The target is a toxin from Sphingomonadaceae, possibly a single domain of it.

Target sequence: MTSIAFAPGARNDLIDIWSYTFDHWGVEQADAYTADIHAALHAAADQSPKAQSINMVRAGYWRIRTGSHICYFTRADKDIIVMRILHERMDAASIL

Starting nanobody binder, numbered sequentially along the chain: EVQLVESGGGLVRAGGSLRLSCAASLRSDDFLFATFGWFRQDPGKEREFVAAINGLVGRTSYPDSVKGRFTISKDNARNAVYLQMNNLKPEDTAVYYCAVKVGGGGSLGDYDYWGQGTQVTVSS

This is the structural model for those sequences.
Amino acid sequence: MTSIAFAPGARNDLIDIWSYTFDHWGVEQADAYTADIHAALHAAADQSPKAQSINMVRAGYWRIRTGSHICYFTRADKDIIVMRILHERMDAASIL
Amino acid sequence: EVQLVESGGGLVRAGGSLRLSCAASLRSDDFLFATFGWFRQDPGKEREFVAAINGLVGRTSYPDSVKGRFTISKDNARNAVYLQMNNLKPEDTAVYYCAVKVGGGGSLGDYDYWGQGTQVTVSS
Repeated sequence: MTSIAFAPGARNDLIDIWSYTFDHWGVEQADAYTADIHAALHAAADQSPKAQSINMVRAGYWRIRTGSHICYFTRADKDIIVMRILHERMDAASIL
Repeated sequence: EVQLVESGGGLVRAGGSLRLSCAASLRSDDFLFATFGWFRQDPGKEREFVAAINGLVGRTSYPDSVKGRFTISKDNARNAVYLQMNNLKPEDTAVYYCAVKVGGGGSLGDYDYWGQGTQVTVSS
């Protein structure tokens, strides 16, 4: 069974995304948006072709887009470790 | 298949306290995103919402009948949810059920899995 773990930075990113979405669009949108992030990560763990290797930017890293955010993760066997979840307009290379 | 097992019920005098526990057989990432609820039911009545916690941010909600007296919480490391019940009243007597919505969100009527229940009896 594939597992999904969240590094502390990614966990903080999730909370920030939920809070921002809640402040602007309310609780139902905040819950739905973060549920979509979770579903995208399950797809990435299941080897979705939407997950893209970014070895050229950061060795061992992968990314998958969901809404206006991009989830950055590493793989260990069948497991994934989510490192950050950043807004699409952020410069991932300088942050990672 | 998710299993929920409640414990901690019993007989307590009015004004007393009890702490209910709910052990969930979820993956840790599913537990993190899930919404958990506690419900209670008297014989012959509909189930009544008691408390909910959104797993991701830990946002809680309570009806006025228990607000200030009951606290829902969770322990991600143990995959467990708790209901701390203080200043118990005879009208709190009921079977208490733990429930989970694996996809998260909030809705009193759309929980996916339910526990078997634990009896709480508050004597005068």

Every structure and binding outcome described here is a computational prediction, not a measurement.

The binder's CDR3 residues Gly103 and Gly104 make no steady target contact. Were it to carry p.Gly103His and p.Gly104Arg, how would it fare? Likely better, and this variant becomes the reference, the design each round is compared with. His103 meets target Asp31 and Ala35 and hydrogen-bonds through its backbone to target His38, while Arg104 lies against target His38 and His42. Binder Gly105 gains a backbone bond to target Ala35, and binder Leu108 reaches target Asp31. Together, these contacts probably outweigh the lost bond from binder Asp30 to target His42.

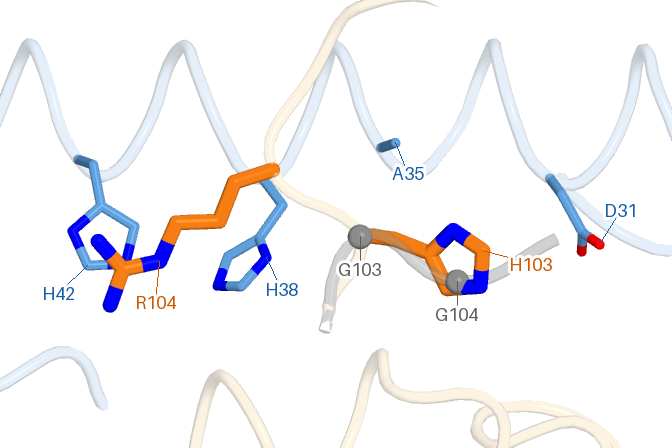
p.Gly103His and p.Gly104Arg by target Asp31, Ala35, His38 and His42, with old side chains gray, new ones orange and target residues blue. In every panel, a dashed line is a polar contact in that particular model; some don't hold up in repeat predictions, and the text doesn't count them.

How is the predicted favourability of binding affected by p.Arg104Ser and p.Gly105Ile, which replace the binder residues touching target His38, His42 and Ala35? It goes down. Neither newcomer makes steady contact, and binder His103 and Leu108 lose contacts too, suggesting a loosened loop.

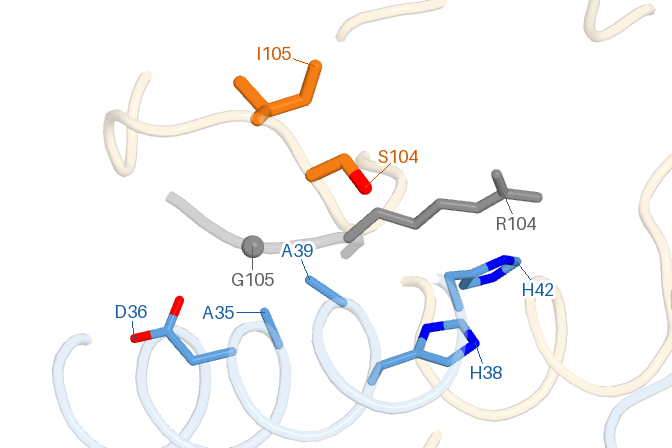
p.Arg104Ser and p.Gly105Ile near target Ala35, His38 and His42.

In CDR1, binder Arg27 hydrogen-bonds to the backbone of target Thr2. Does the p.Arg27Leu variant hold on as well? No, it is predicted to hold less well. Leucine only grazes target Met1, and its side chain cannot donate the hydrogen bond, which likely explains the loss.

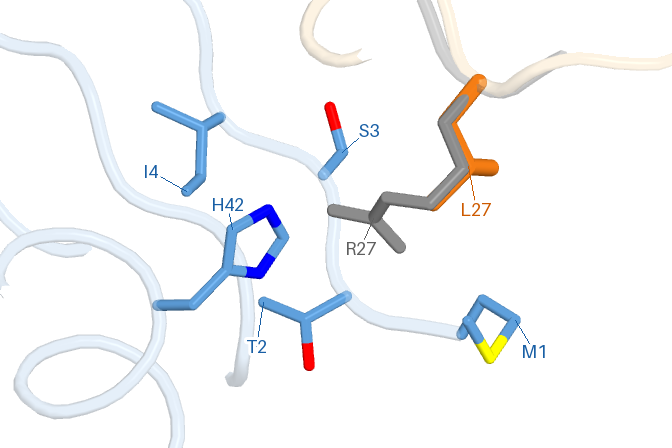
p.Arg27Leu near target Met1 and Thr2.

What does p.Arg104Tyr do at the binder position resting on target His38 and His42? It weakens predicted binding. Tyrosine keeps both contacts and adds target Ala39, but the backbone bonds of binder His103 and Gly105 vanish, as does the Leu108 contact. The rigid ring may unseat the loop.

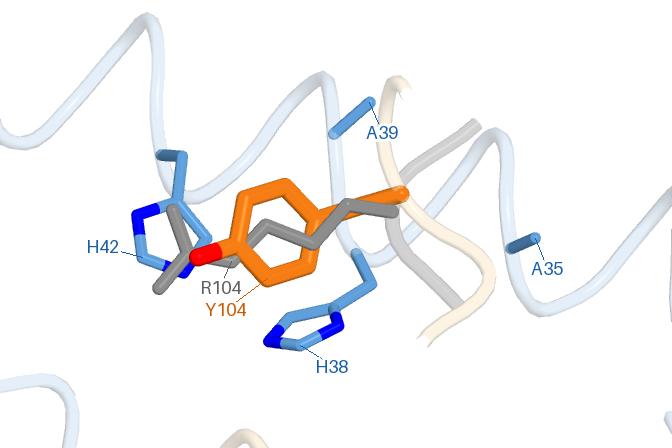
p.Arg104Tyr beside target His38, Ala39 and His42.

In what direction, if any, would p.Arg104Leu, facing the same two target histidines, move binding? Downward, the prediction says. Leucine makes no steady contact, and the same neighbouring contacts disappear, despite gains in CDR1. Arginine's long, flexible chain seems to help seat CDR3.

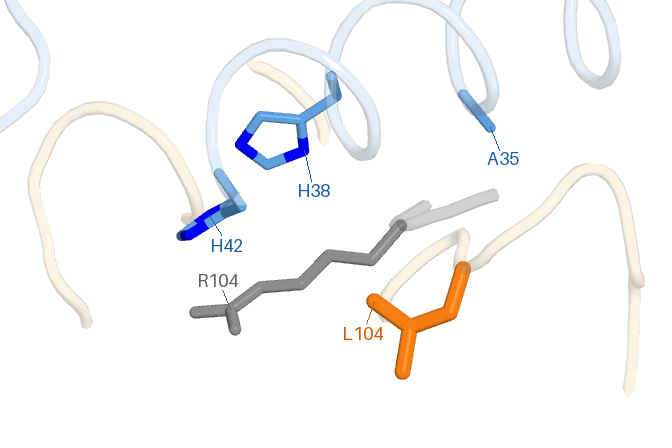
p.Arg104Leu near target Ala35, His38 and His42.

In CDR2, binder Leu56 nestles against target Leu14 and Trp18. How would p.Leu56Phe compare with the reference? Likely far worse. Phenylalanine keeps both partners and adds target Ile15 and Thr34, so contacts alone do not explain the drop. The ring may fit this hydrophobic patch poorly.

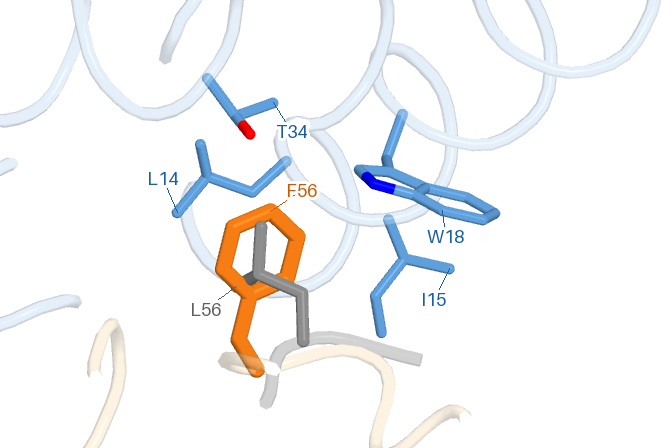
p.Leu56Phe among target Leu14, Ile15, Trp18 and Thr34.

Binder Thr35 in CDR1 has no steady target contact, while binder His103 touches target Asp31, Ala35 and His38. What happens to the predicted favourability of binding with p.Thr35Gln and p.His103Leu? It goes up, and both enter the reference. Gln35 hydrogen-bonds to target Asp31, Leu103 keeps the histidine's contacts, and binder Arg104 gains a hydrogen bond to target His42. The added bonds may help, though this round cannot divide the credit.

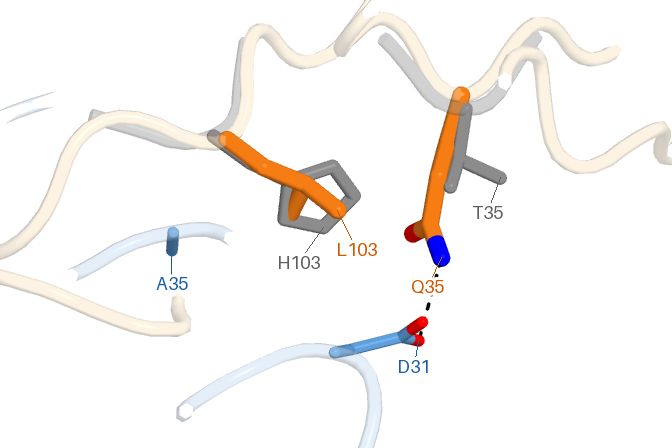
p.Thr35Gln and p.His103Leu beside target Asp31 and Ala35.

Binder Phe33 in CDR1 sits among target Phe6, Leu14, Thr34 and His38, and binder Arg59 in CDR2 lies on target Trp18 and Phe22. Is the grip as good with p.Phe33Arg and p.Arg59Gln? No, it is predicted to be far weaker, and the binder cannot be placed reliably. A charge in Phe33's largely hydrophobic site is a plausible cause, though shortening residue 59 may contribute.

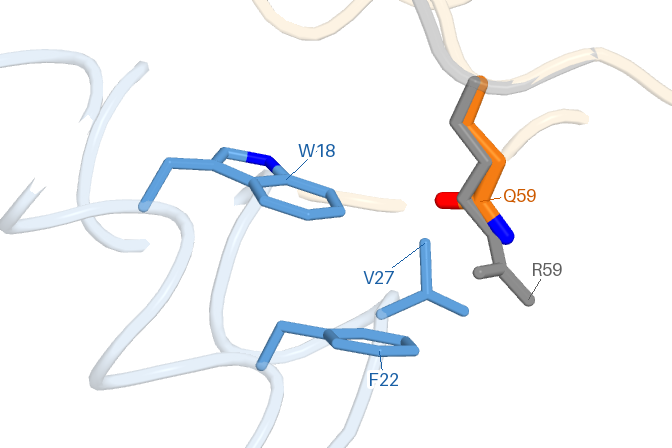
p.Arg59Gln, overlaid on the earlier pose, near target Trp18, Phe22 and Val27.

Binder Arg27 touches target Met1 and Thr2, and binder Leu56 now contacts target Leu14, Ile15 and Trp18. What do p.Arg27Gln and p.Leu56Asp do to binding? They greatly weaken it in the model, leaving no trustworthy arrangement. Burying aspartate among hydrophobic side chains is probably costly, and glutamine may fall short of target Thr2.

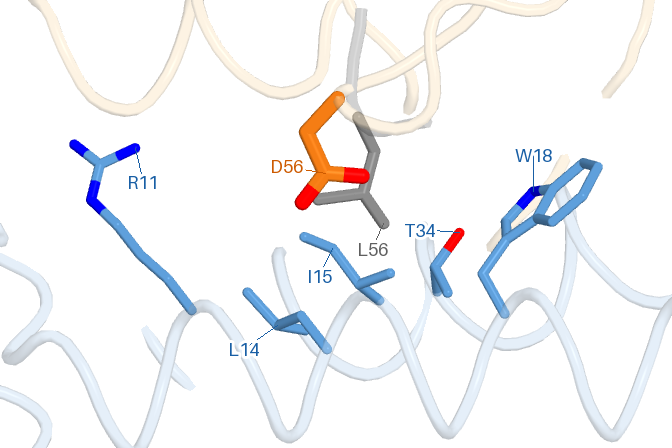
p.Leu56Asp, overlaid on the earlier pose, near target Leu14, Ile15 and Trp18.

Which way would p.Phe33Gln and p.Val57Met move binding, given that binder Phe33 fills the site by target Phe6 and binder Val57 touches target Ile15 and Trp18? Sharply downward, by prediction, with the binder's placement uncertain. Losing the aromatic ring is a likely reason, but methionine's effect cannot be separated.

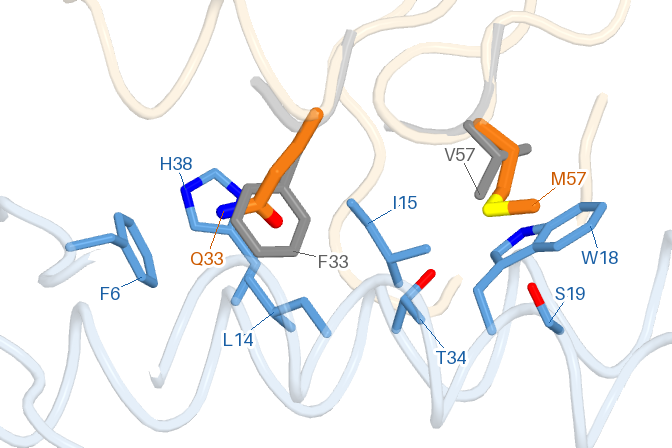
p.Phe33Gln and p.Val57Met, overlaid on the earlier pose, near target Phe6, Leu14, Ile15 and Trp18.

Binder Leu103 contacts target Asp31, Ala35 and His38. Were the binder to carry p.Leu103His alone, how would it fare? Likely far worse. The histidine makes no steady contact, and binder Arg104 loses its contact with target His38 and its bond to His42. Histidine served earlier alongside binder Thr35, so it may be ill-matched with Gln35.

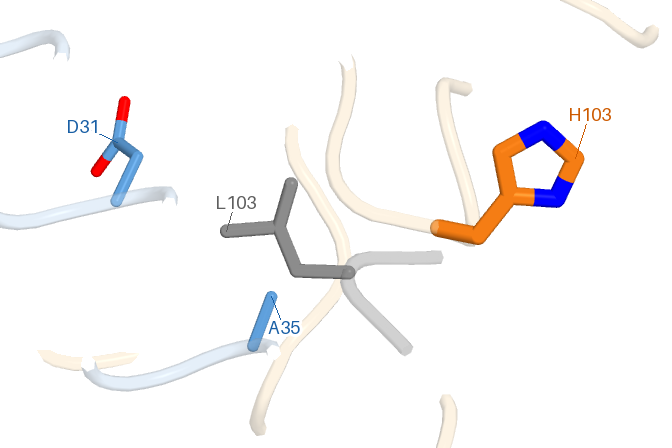
p.Leu103His near target Asp31 and Ala35.

Binder Phe33 and Leu56 flank target Leu14. How does predicted favourability respond to p.Phe33Trp and p.Leu56Lys? It falls steeply, and no dependable binding geometry emerges. A larger ring may crowd one site while lysine brings charge to the other.

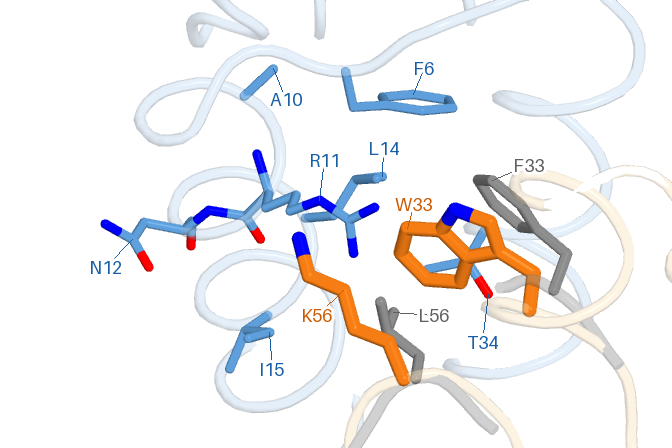
p.Phe33Trp and p.Leu56Lys, overlaid on the earlier pose, near target Phe6, Leu14 and Ile15.

Binder Val57 touches target Ile15 and Trp18, while binder Arg104 spans target His38, Ala39 and His42. Does a variant with p.Val57Asn and p.Arg104Asn hold on as well? No, its modelled hold is much poorer. Asn57 keeps only target Trp18 and Asn104 only His38, suggesting that asparagine is too polar for the first site and too short for the second.

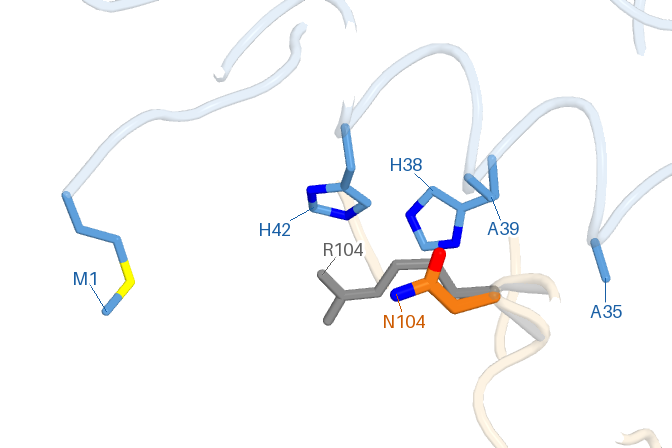
p.Arg104Asn near target His38, Ala39 and His42.

Binder Ser28 in CDR1 just brushes target Ile4, and Leu56 occupies the target's Leu14, Ile15 and Trp18 patch. What do p.Ser28Thr and p.Leu56Gln do? They markedly weaken predicted binding, and the docking becomes unreliable. A polar group at 56 is again the likelier cause, though not isolated.

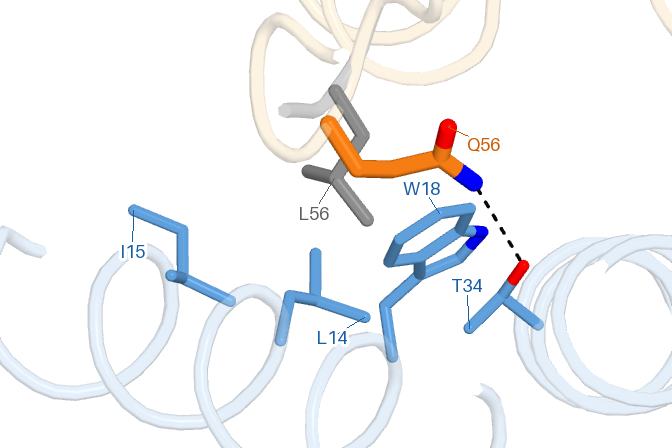
p.Leu56Gln near target Leu14, Ile15, Trp18 and Thr34.

Binder Gly55 in CDR2 has no steady target contact. Where, if anywhere, would p.Gly55Thr move binding? Upward, according to the prediction, and it joins the reference. Threonine makes no steady contact either, so contacts do not explain the gain. It might stiffen the loop carrying binder Leu56 and Val57.

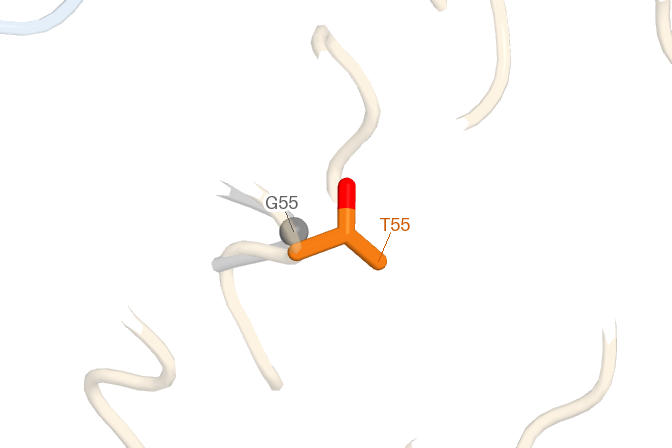
p.Gly55Thr, with no target residue close enough to be drawn.

In CDR3, binder Lys101 lacks steady target contact, while Leu103 meets target Asp31, Ala35 and His38. How would a binder with p.Lys101Arg and p.Leu103His compare? Likely worse than the reference. Arg101 finds no partner, His103 keeps the leucine's contacts, and binder Arg104 loses target Ala39. These small changes explain little, but histidine is again paired with binder Gln35.

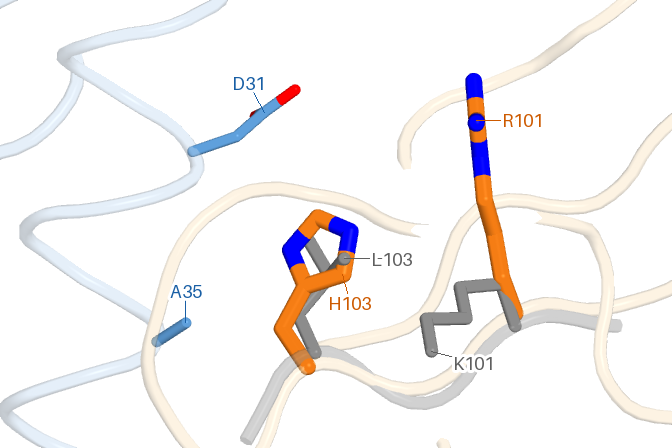
p.Lys101Arg and p.Leu103His near target Asp31 and Ala35.

Binder Gln35 now only skims target Asp31, and Leu103 has the same three target partners. How is predicted favourability affected by p.Gln35Thr and p.Leu103His? It is essentially unaffected, and the reference stays. Contacts at both positions persist. Histidine thus seems acceptable alongside binder Thr35, and the earlier advantage of Gln35 with Leu103 may depend on context.

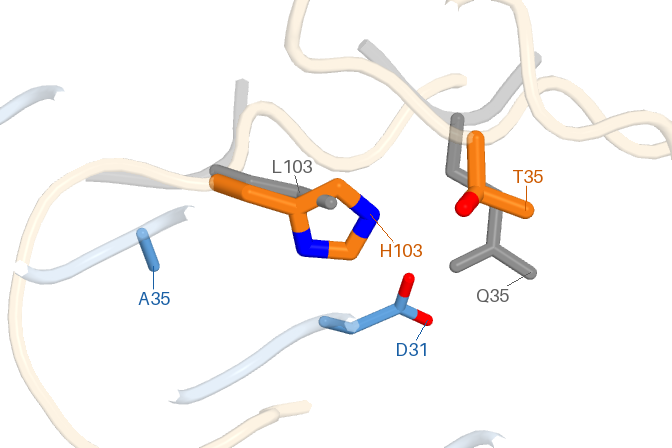
p.Gln35Thr and p.Leu103His near target Asp31 and Ala35.

Binder Leu56 rests on its hydrophobic patch, and binder Gly105 bonds backbone to backbone with target Ala35. Does the hold survive p.Leu56Phe and p.Gly105Ser? It is predicted to be far weaker. Phe56 again adds target Thr34, but Ser105 loses the bond and binder Arg104 loses target Ala39. Phenylalanine alone was costly earlier, so serine's share is uncertain.

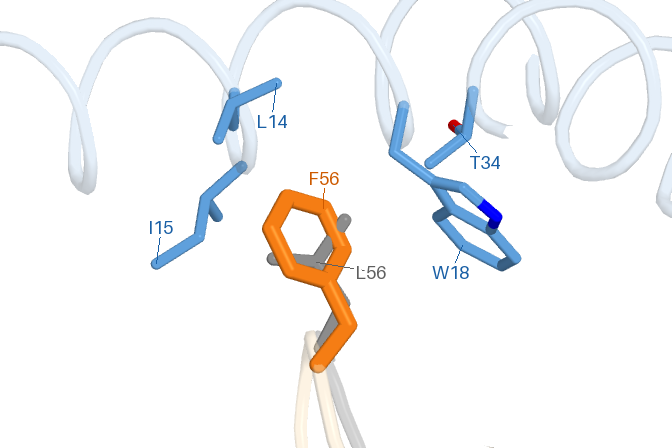
p.Leu56Phe among target Leu14, Ile15, Trp18 and Thr34.

In CDR1, binder Asp29 touches target Ile4 and hydrogen-bonds to target His38 and His42, while Phe33 sits by target Phe6, Leu14, Thr34 and His38. What do p.Asp29Asn and p.Phe33Trp do to binding? They weaken it greatly in the model. Asn29 trades both histidine bonds for one to the backbone of target Ile4. Trp33 keeps its partners, adds target Leu41 and bonds to target His38. Losing the carboxylate, crowding by the larger ring, or both may be responsible.

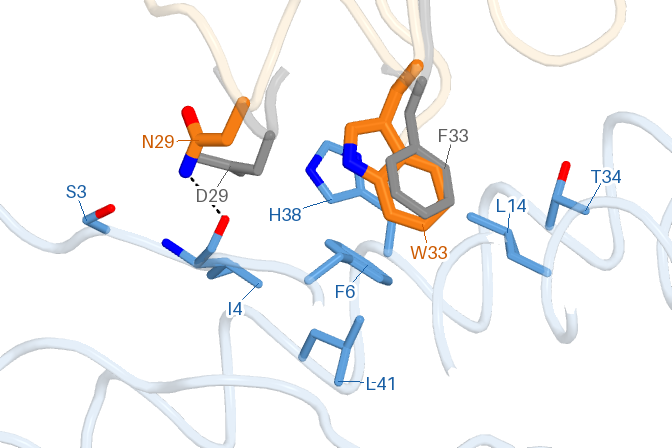
p.Asp29Asn and p.Phe33Trp near target Ile4, Phe6, His38 and Leu41.

The best design carries p.Thr35Gln, p.Gly55Thr, p.Gly103Leu and p.Gly104Arg. It is predicted to bind far better than the starting nanobody, with a confidently modelled interface.

Final sequence: EVQLVESGGGLVRAGGSLRLSCAASLRSDDFLFAQFGWFRQDPGKEREFVAAINTLVGRTSYPDSVKGRFTISKDNARNAVYLQMNNLKPEDTAVYYCAVKVLRGGSLGDYDYWGQGTQVTVSS

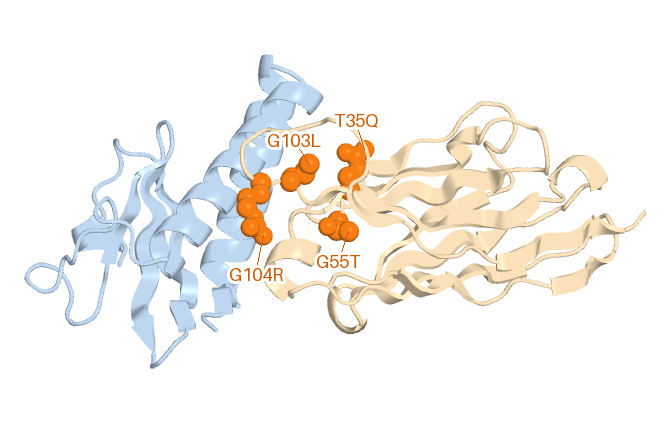
The final complex, with the target pale blue, the binder pale orange and side chains that differ from the start as orange spheres.

The predictions favor a binder that covers the target's hydrophobic surface with moderately sized side chains: Phe33 against target Phe6 and Leu14, and Leu56 and Val57 against target Ile15 and Trp18. Polar anchors surround these, with binder Arg27 bonding to target Thr2, Asp29 to target His38 and His42, and Asn54 to target Asp31, while binder Arg59 lies across target Trp18.

Along the target helix from Asp31 to His42, they favor binder Leu103 paired with Gln35, or His103 with Thr35, followed by a long, flexible Arg104 and a Gly105 whose backbone can reach target Ala35. Threonine is preferred to glycine at binder position 55. They disfavor charged, polar or larger residues at binder positions 33 and 56, though most were tried alongside other substitutions, and any change that costs CDR3 its backbone bonds, even when it adds contacts.